Interviewer: The target is a DUF305 domain-containing protein from Methylobacteriaceae, with this sequence: MVDRGYPLRRLRVKDYNDNDVRFIRGMIPHHEMAIRMASTEIVYGSNPWAKQLALSIKAAQKAEIDQMRAWLTQRGLSESGGGHSM

The starting binder is a nanobody: DVQLVESGGGLVQPGGSLRLSCAASGDTLSIDITGWYRQAPGKQRELVATIPPLGRTDYADSVKGRFTISRDNAKNTVYLQMNSLRPEDTAVYYCNAIDVDVNGRKIDYWGQGTLVTVSS

The two are predicted to dock like this:
């Protein structure tokens, strides 16, 4: 962010807060469920457009899970608030 | 990649029971459906049961009412509970996982198999 004429790095503030962590930790299991729903459509669906949508959702949300897990790891945070990072 | 390891095979008498396990590792979120197949000596490999991440299980007619497929997502493990075993159930049992990629291409993963022998 360059909105007030200074880069965030020079201020030595954390680049995240508790709400960011809660969002990332919460979004991972939501994405996992969406992938499970997509897999069911891929296997059992008959409509070509819906199956292609499911394939797209599966790929995109899997990539986002990878990014969210990396975001946590880079900051020394575990995926669950009650457990240690792996 | 996905790796599958079967276990639980063995020798059992007719009418007996066994529980097979298929432990999955690697990119397990990509798996769209998991199944058990079997191959008896001199015969073609045949489908036994399938389980998607969500939804209904399906079974070959020859095992309905006797076999149950189930899943433990926390362990990334799929089970096949085999009851009322018969000599014709003798086969090598294989775990299979299917990943359909973004282009619609099917990728099959197979375990090494576990032998089930039903004999008196």
């Amino acid at each position: 962010m360059v909105d007030r004429g200074y880069p965030l790095r020079r201020l030595r503030v954390k680049d995240y807060n508790d709400n960011d962590v809660r969002f990332i930790r919460g979004m991972i299991p939501h994405h996992e469920m969406a992938i499970r729903m997509a897999s069911t459509e891929i296997v059992y669906g008959s409509n070509p457009w819906a199956k292609q949508l499911a394939l797209s959702i599966k790929a995109a949300q899997k990539a986002e899970i990878d990014q969210m897990r990396a975001w946590l790891t880079q900051r020394g945070l575990s995926e669950s608030g009650g457990g240690h990072s792996m | 990649d996905v790796q599958l390891v079967e276990s639980g095979g063995g020798l059992v008498q007719p009418g007996g029971s066994l529980r097979l396990s298929c432990a999955a590792s690697g990119d397990t979120l990509s798996i769209d459906i998991t199944g058990w197949y079997r191959q008896a000596p001199g015969k073609q490999r045949e489908l036994v049961a399938t389980i998607p991440p969500l939804g209904r299980t399906d079974y070959a007619d020859s095992v309905k009412g006797r076999f149950t497929i189930s899943r433990d997502n926390a362990k990334n493990t799929v089970y096949l509970q085999m009851n009322s075993l018969r000599p014709e159930d003798t086969a090598v049992y294989y775990c299979n996982a299917i990943d359909v990629d973004v282009n619609g291409r099917k990728i099959d993963y197979w375990g090494q198999g576990t032998l089930v022998t039903v004999s008196s």

Where does it sit?

Designer: Against the target's helices. Binder Asp27 in CDR1 forms a salt bridge with target Lys62, while binder Asp32 and CDR3's Asp99 pair with target Lys58. CDR2 lies along target Arg36 to Tyr44. Numbering is sequential along each chain, with no antibody scheme. All the structures, and every verdict on binding, come from computation rather than measurement.

Interviewer: The first step is L29F+T50Y+P52D+P53E. Binder Leu29 rests on target Glu32 and Ile65, and Thr50 grazes target Tyr44. Binder Pro52 meets that tyrosine too, and Pro53 meets target Arg36 and Ser39.

Designer: Predicted binding is about the same, in a different pose. Binder Glu53 pairs with target Lys58 and Lys62, Tyr50 and Asp52 hydrogen-bond to target Thr40 and Ser39 respectively, and Phe29 finds no steady partner. Gains may offset losses. The starting design remains the incumbent, the best so far.

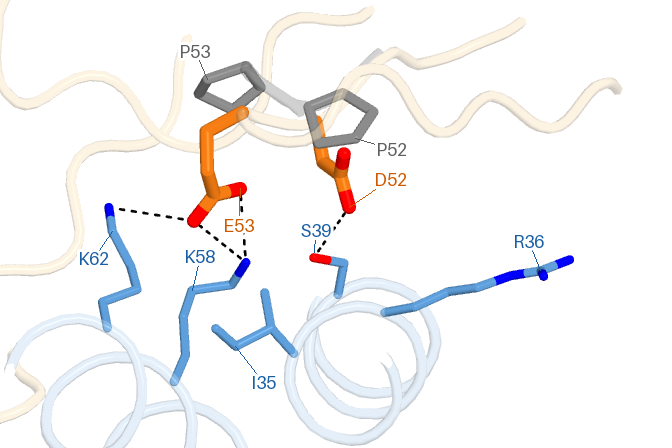
P53E and P52D near target Ser39, Lys58 and Lys62, with the old binder laid onto the new pose, old side chains gray, new ones orange and target residues blue. These views use one predicted model apiece and draw its polar contacts as dashes; the text follows the consensus of the predictions, so the two can differ.

Interviewer: What about V100Y? Binder Val100, in CDR3, touches target Ile42 and Leu55, with a backbone hydrogen bond to target Lys58.

Designer: It is predicted to bind more tightly and becomes the incumbent. Tyrosine keeps the backbone bond and target Ile42 but gives up Leu55, while binder Leu54 picks up target Met33. The ring may cover the hydrophobic isoleucine better, though the contacts don't establish that.

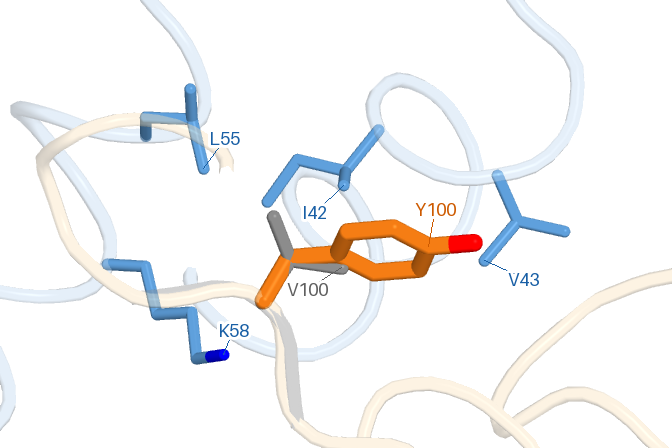
V100Y beside target Ile42, Val43, Leu55 and Lys58.

Interviewer: Next is P52D alone, replacing the CDR2 proline against target Tyr44.

Designer: The variant is predicted to bind more tightly, so the substitution stays. Binder Asp52 still meets target Tyr44 and hydrogen-bonds to target Thr40, while binder Leu54 loses its backbone bond to that threonine and its Met33 contact. Binder Arg56 and Asp58 now engage target Tyr44, and Val102 touches target Ala59. A polar side chain probably helps CDR2 settle around the two hydroxyls.

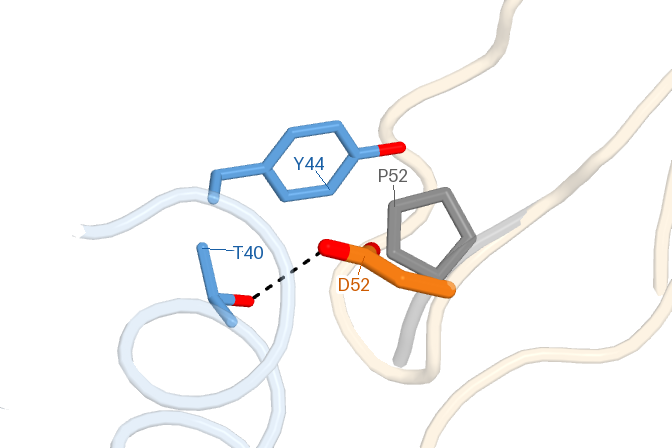
P52D with target Thr40 and Tyr44.

Interviewer: Then D27W+D52I+R56M+D58Y. Binder Asp27 pairs with target Lys62, and the other three surround target Tyr44, with Asp52 also bonded to Thr40.

Designer: It is predicted to bind much more weakly, with no reliable placement. Exchanging charged groups for greasier ones removes a salt bridge and hydrogen-bond partners, a plausible cause, but no one substitution can be blamed.

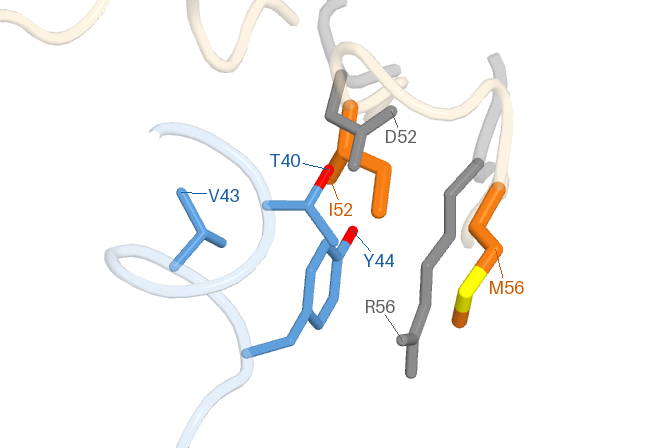
D52I and R56M overlaid on the earlier pose, by target Thr40, Val43 and Tyr44.

Interviewer: And D32N? Binder Asp32, in CDR1, hydrogen-bonds to target Ser39 and forms a salt bridge with target Lys58, nestling against both.

Designer: This one is predicted to bind far more weakly, and the model cannot dock it convincingly. Asparagine is nearly the same size and can still hydrogen-bond, so the negative charge facing the lysine is probably what matters.

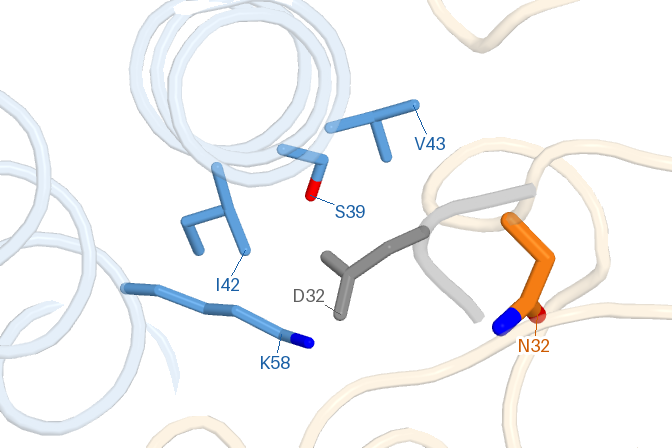
D32N among target Ser39, Ile42, Val43 and Lys58.

Interviewer: What happens with S30T+L54Q? Binder Ser30 bonds through the backbone to target Lys58, and Leu54 lies on target Arg36 and Met37.

Designer: The pair is predicted to bind more tightly and is carried forward. Binder Thr30 keeps the backbone bond and adds packing against target Lys58 and Lys62, plausibly through its extra methyl. Binder Gln54 retains leucine's contacts and hydrogen-bonds to target Thr40, and binder Asp32 regains target Ile42. Either substitution could be responsible.

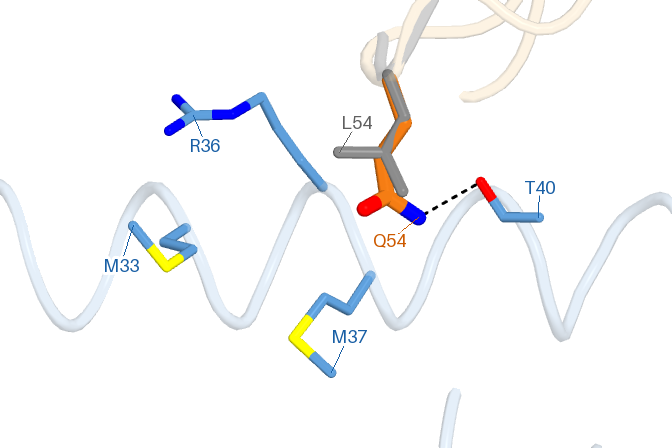
L54Q near target Met33, Arg36, Met37 and Thr40.

Interviewer: Now L29G+D99F+Y100F+G104N. Binder Leu29 by now touches target Glu32, Ile35, Lys62 and Ile65. Binder Asp99 pairs with target Lys58, Tyr100 holds target Ile42 and Lys58, and Gly104 brushes target Leu55.

Designer: That is predicted to bind much more weakly, without a trustworthy pose. Losing an acid beside target Lys58 is one suspect, and the glycine may also loosen CDR1.

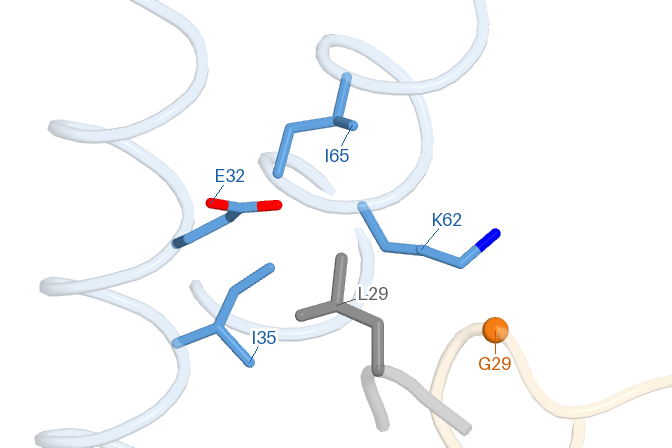
L29G overlaid on the earlier pose, near target Glu32, Ile35, Lys62 and Ile65.

Interviewer: How about D32E+V102I? Binder Asp32 sits among target Ser39, Ile42 and Lys58. Binder Val102 touches target Ala59 and has a backbone bond to target Gln52.

Designer: The design is predicted to bind far more weakly, and its position is uncertain. Glutamate keeps the charge but may be too long for this spot. The isoleucine could also contribute.

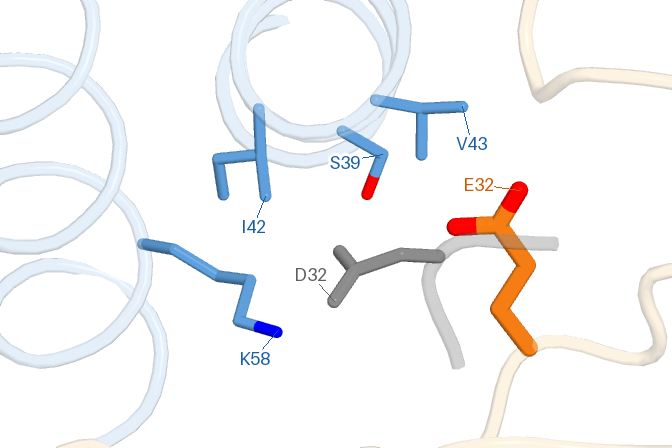
D32E overlaid on the earlier pose, by target Ser39, Ile42 and Lys58.

Interviewer: And D52N+Y100W? Binder Asp52 engages target Thr40 and Tyr44, while Tyr100 engages target Ile42 and Lys58.

Designer: It is predicted to bind much more weakly, and no dependable complex emerges. Tryptophan may be too bulky, or the amide a poorer partner for the threonine. This step cannot separate them.

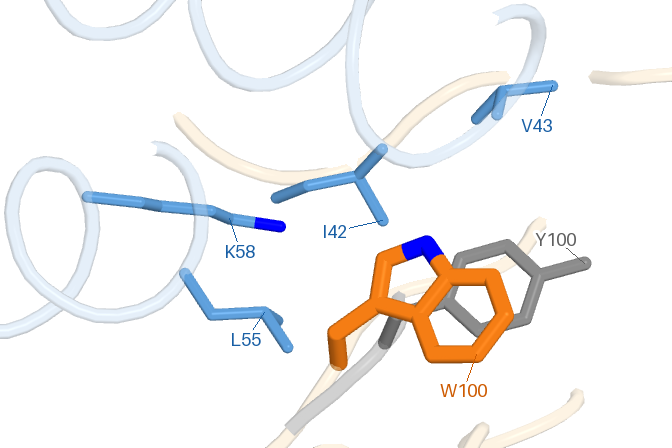
Y100W beside target Ile42, Val43, Leu55 and Lys58.

Interviewer: D58K reverses a charge in CDR2, where binder Asp58 hydrogen-bonds to target Tyr44.

Designer: Predicted binding is essentially unchanged, so the incumbent stands. The binder's new lysine lies against the tyrosine instead. Packing apparently makes up for the hydrogen bond, and neither charge seems required.

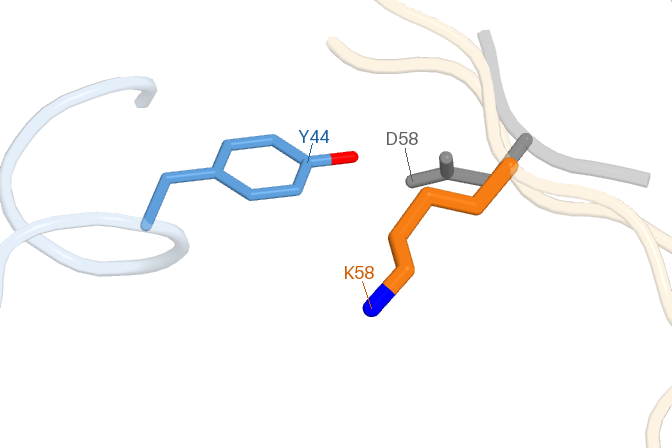
D58K next to target Tyr44.

Interviewer: Then comes L29T+R56V+D58K+G104Y. Binder Leu29 touches target Glu32, Ile35, Lys62 and Ile65, Arg56 and Asp58 meet target Tyr44, and Gly104 barely reaches target Leu55.

Designer: This combination is predicted to bind more tightly and becomes the incumbent. Binder Tyr104 lies against target Ile42, Lys51 and Leu55, hydrogen-bonding to Lys51 and the Ile42 backbone. Binder Val56 and Lys58 rest on target Tyr44, and Thr29 keeps only target Lys62. Binder Val102 loses target Ala59, and Asp27 comes close to the like-charged target Asp66. A ring and hydroxyl where there was no side chain seem the likeliest gain, but that substitution is never isolated.

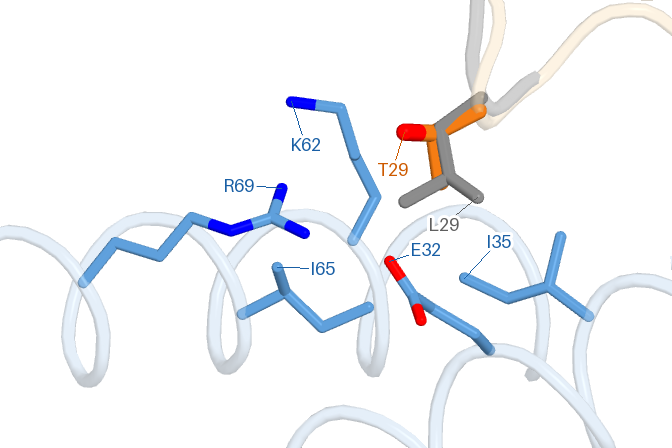
L29T near target Glu32, Ile35, Lys62 and Ile65.

Interviewer: What of T29K+T30W+D32W+Y104L? Binder Thr29 touches target Lys62, Thr30 touches target Lys58 and Lys62, and Asp32 pairs with Lys58. Binder Tyr104 spans target Ile42, Lys51 and Leu55.

Designer: It is predicted to bind far more weakly, with no credible pose. Bulk and positive charge now face the target's lysines, while the aspartate and the tyrosine hydroxyl are gone. Any of these could hurt.

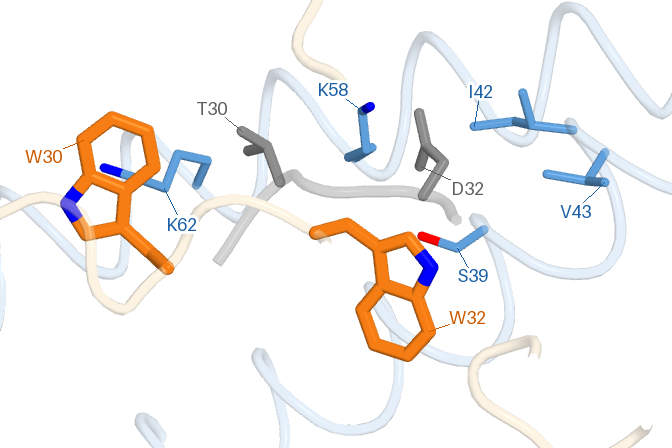
T30W and D32W overlaid on the earlier pose, by target Ser39, Lys58 and Lys62.

Interviewer: And V102T, where binder Val102 has its backbone bond to target Gln52?

Designer: It is predicted to bind about as well, and the incumbent keeps valine. The bond survives, as might be expected of a backbone contact when the side chains are so alike in shape.

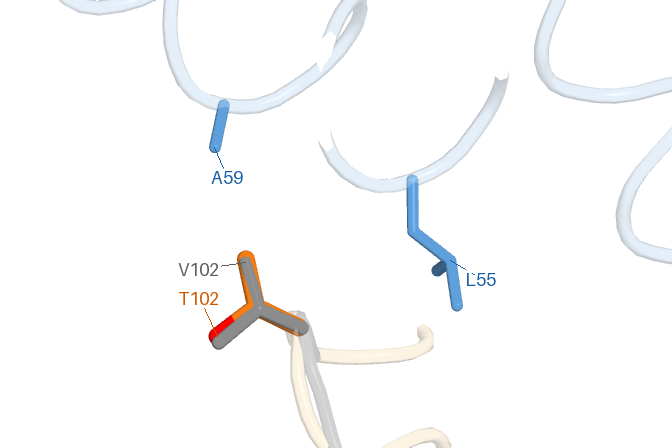
V102T near target Leu55 and Ala59.

Interviewer: Next, T29G+D101V. Binder Thr29 leans on target Lys62, and Asp101 just grazes target Leu55.

Designer: The pair is predicted to bind more weakly. Binder Gly29 only brushes target Ile35, and Val101 gets no better hold on Leu55. Binder Asp32 loses target Ile42 and Val102 loses its bond to target Gln52, although Asp27 moves away from target Asp66. Both loops may have shifted.

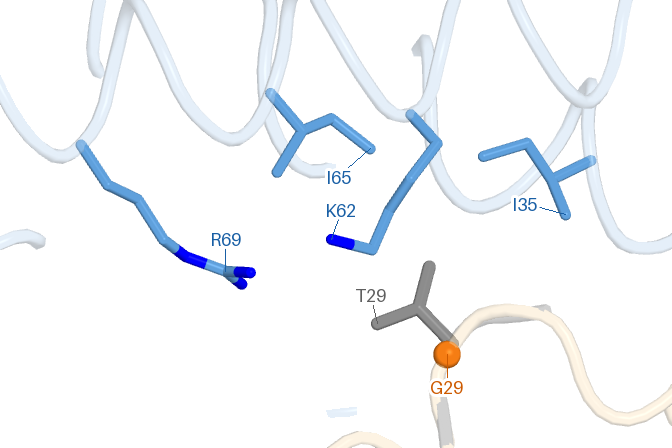
T29G near target Ile35, Lys62 and Ile65.

Interviewer: What does T29P do at that same contact with target Lys62?

Designer: It is predicted to bind much more weakly. Proline still touches the lysine, but binder Thr30 stops packing against target Lys58, and binder Asp27 again leaves target Asp66. Those changes seem small for such a drop, so proline's rigid backbone may be straining CDR1.

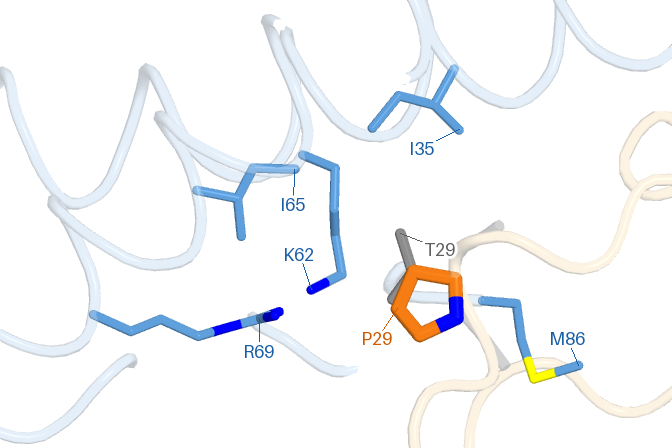
T29P near target Ile35, Lys62 and Ile65.

Interviewer: And P53M? Binder Pro53, in CDR2, sits against target Arg36 and Ser39.

Designer: The variant is predicted to bind far more weakly. Methionine keeps those contacts and adds target Ile35, and binder Asp52 gains a hydrogen bond to target Tyr44. But binder Asp32 loses its packing with target Ser39, Ile42 and Lys58. In this pose, the longer side chain probably unseats that aspartate.

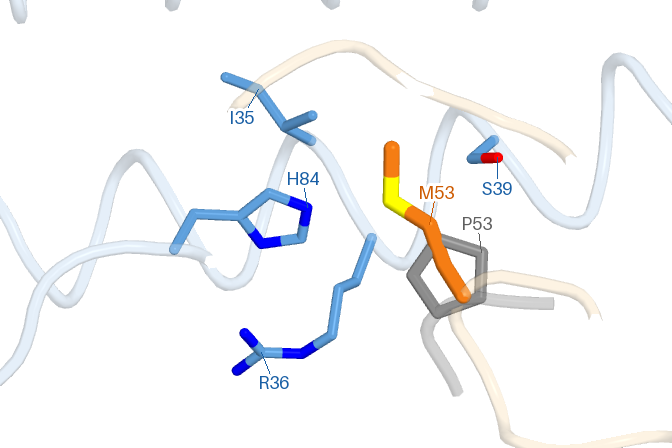
P53M beside target Ile35, Arg36 and Ser39.

Interviewer: Now D27G+I31F+D32N+Y100E. Binder Asp27 pairs with target Lys62 near Asp66, and Ile31 skims target Ser39. Binder Asp32 and Tyr100 both engage target Ile42 and Lys58.

Designer: It is predicted to bind much more weakly and finds no convincing placement. D32N alone had that effect earlier and may be enough here. The new glutamate does not rescue it.

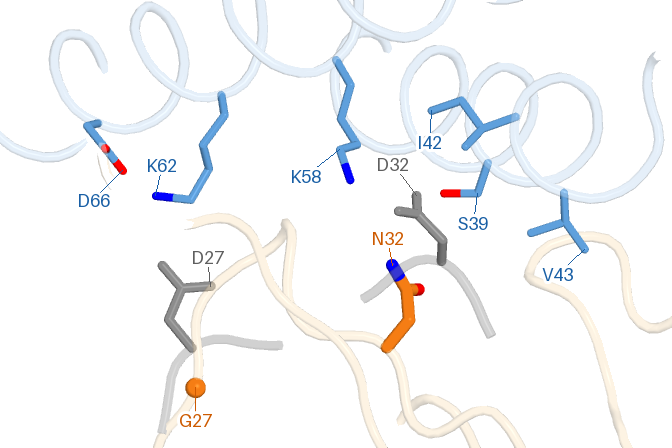
D32N and D27G overlaid on the earlier pose, by target Ser39, Lys58, Lys62 and Asp66.

Interviewer: What about D32V+I33L+D99N+Y100R? Binder Asp32 and Asp99 pair with target Lys58, Ile33 touches target Val43, and Tyr100 lies on target Ile42.

Designer: This is predicted to bind far more weakly, with its pose unresolved. The target lysine loses its acidic partners and gains a positive neighbour, which is probably unfavorable.

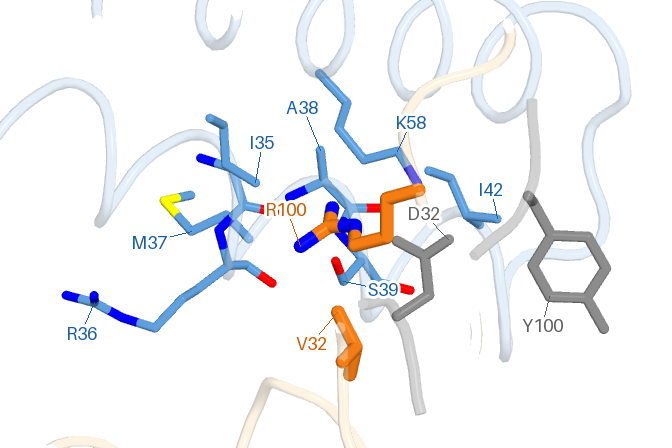
D32V and Y100R overlaid on the earlier pose, near target Ser39, Ile42 and Lys58.

Interviewer: And D32Y+D101P? Binder Asp32 is bonded to target Ser39 and Lys58, while Asp101 hardly touches target Leu55.

Designer: It is predicted to bind much more weakly, again without a reliable pose. A large neutral ring cannot replace the salt bridge, and proline may distort CDR3 as well.

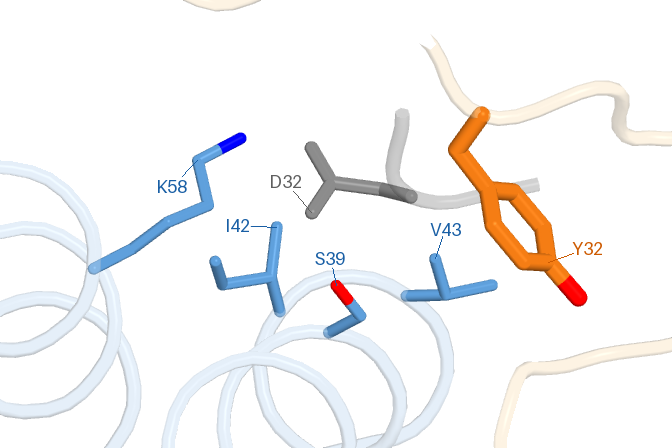
D32Y overlaid on the earlier pose, among target Ser39, Ile42, Val43 and Lys58.

Interviewer: Which design is best overall?

Designer: The one carrying L29T+S30T+P52D+L54Q+R56V+D58K+V100Y+G104Y. It is predicted to bind far more tightly than the start, with a confidently modelled interface. Its sequence is: DVQLVESGGGLVQPGGSLRLSCAASGDTTTIDITGWYRQAPGKQRELVATIDPQGVTKYADSVKGRFTISRDNAKNTVYLQMNSLRPEDTAVYYCNAIDYDVNYRKIDYWGQGTLVTVSS

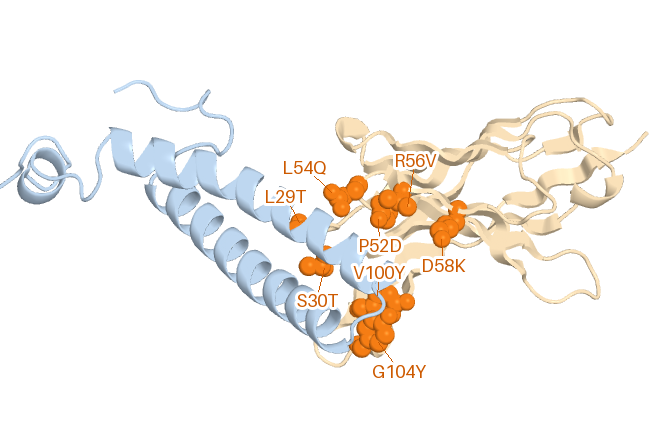
The whole final complex, with the target pale blue, the binder pale orange and the side chains that differ from the start as orange spheres.

Interviewer: So what does this target want from a binder?

Designer: Above all, the predictions favor a short acid at binder position 32, facing target Ser39 and Lys58. Every design that replaces it is predicted to bind much more weakly. They also favor keeping binder Asp27 and Asp99 opposite the target's lysines, though neither is changed alone.

In CDR2, they favor aspartate at 52 beside target Thr40 and Tyr44, and a compact proline at 53. In CDR3, they favor tyrosine at 100 against target Ile42. Binder Thr30, Gln54 and Tyr104 add packing or hydrogen bonds, with support only from combinations. Binder position 58 accepts either charge, and 102 takes valine or threonine.

In this pose, they argue against proline at binder position 29, methionine at 53, and added contacts that come at the expense of binder Asp32's fit against the target.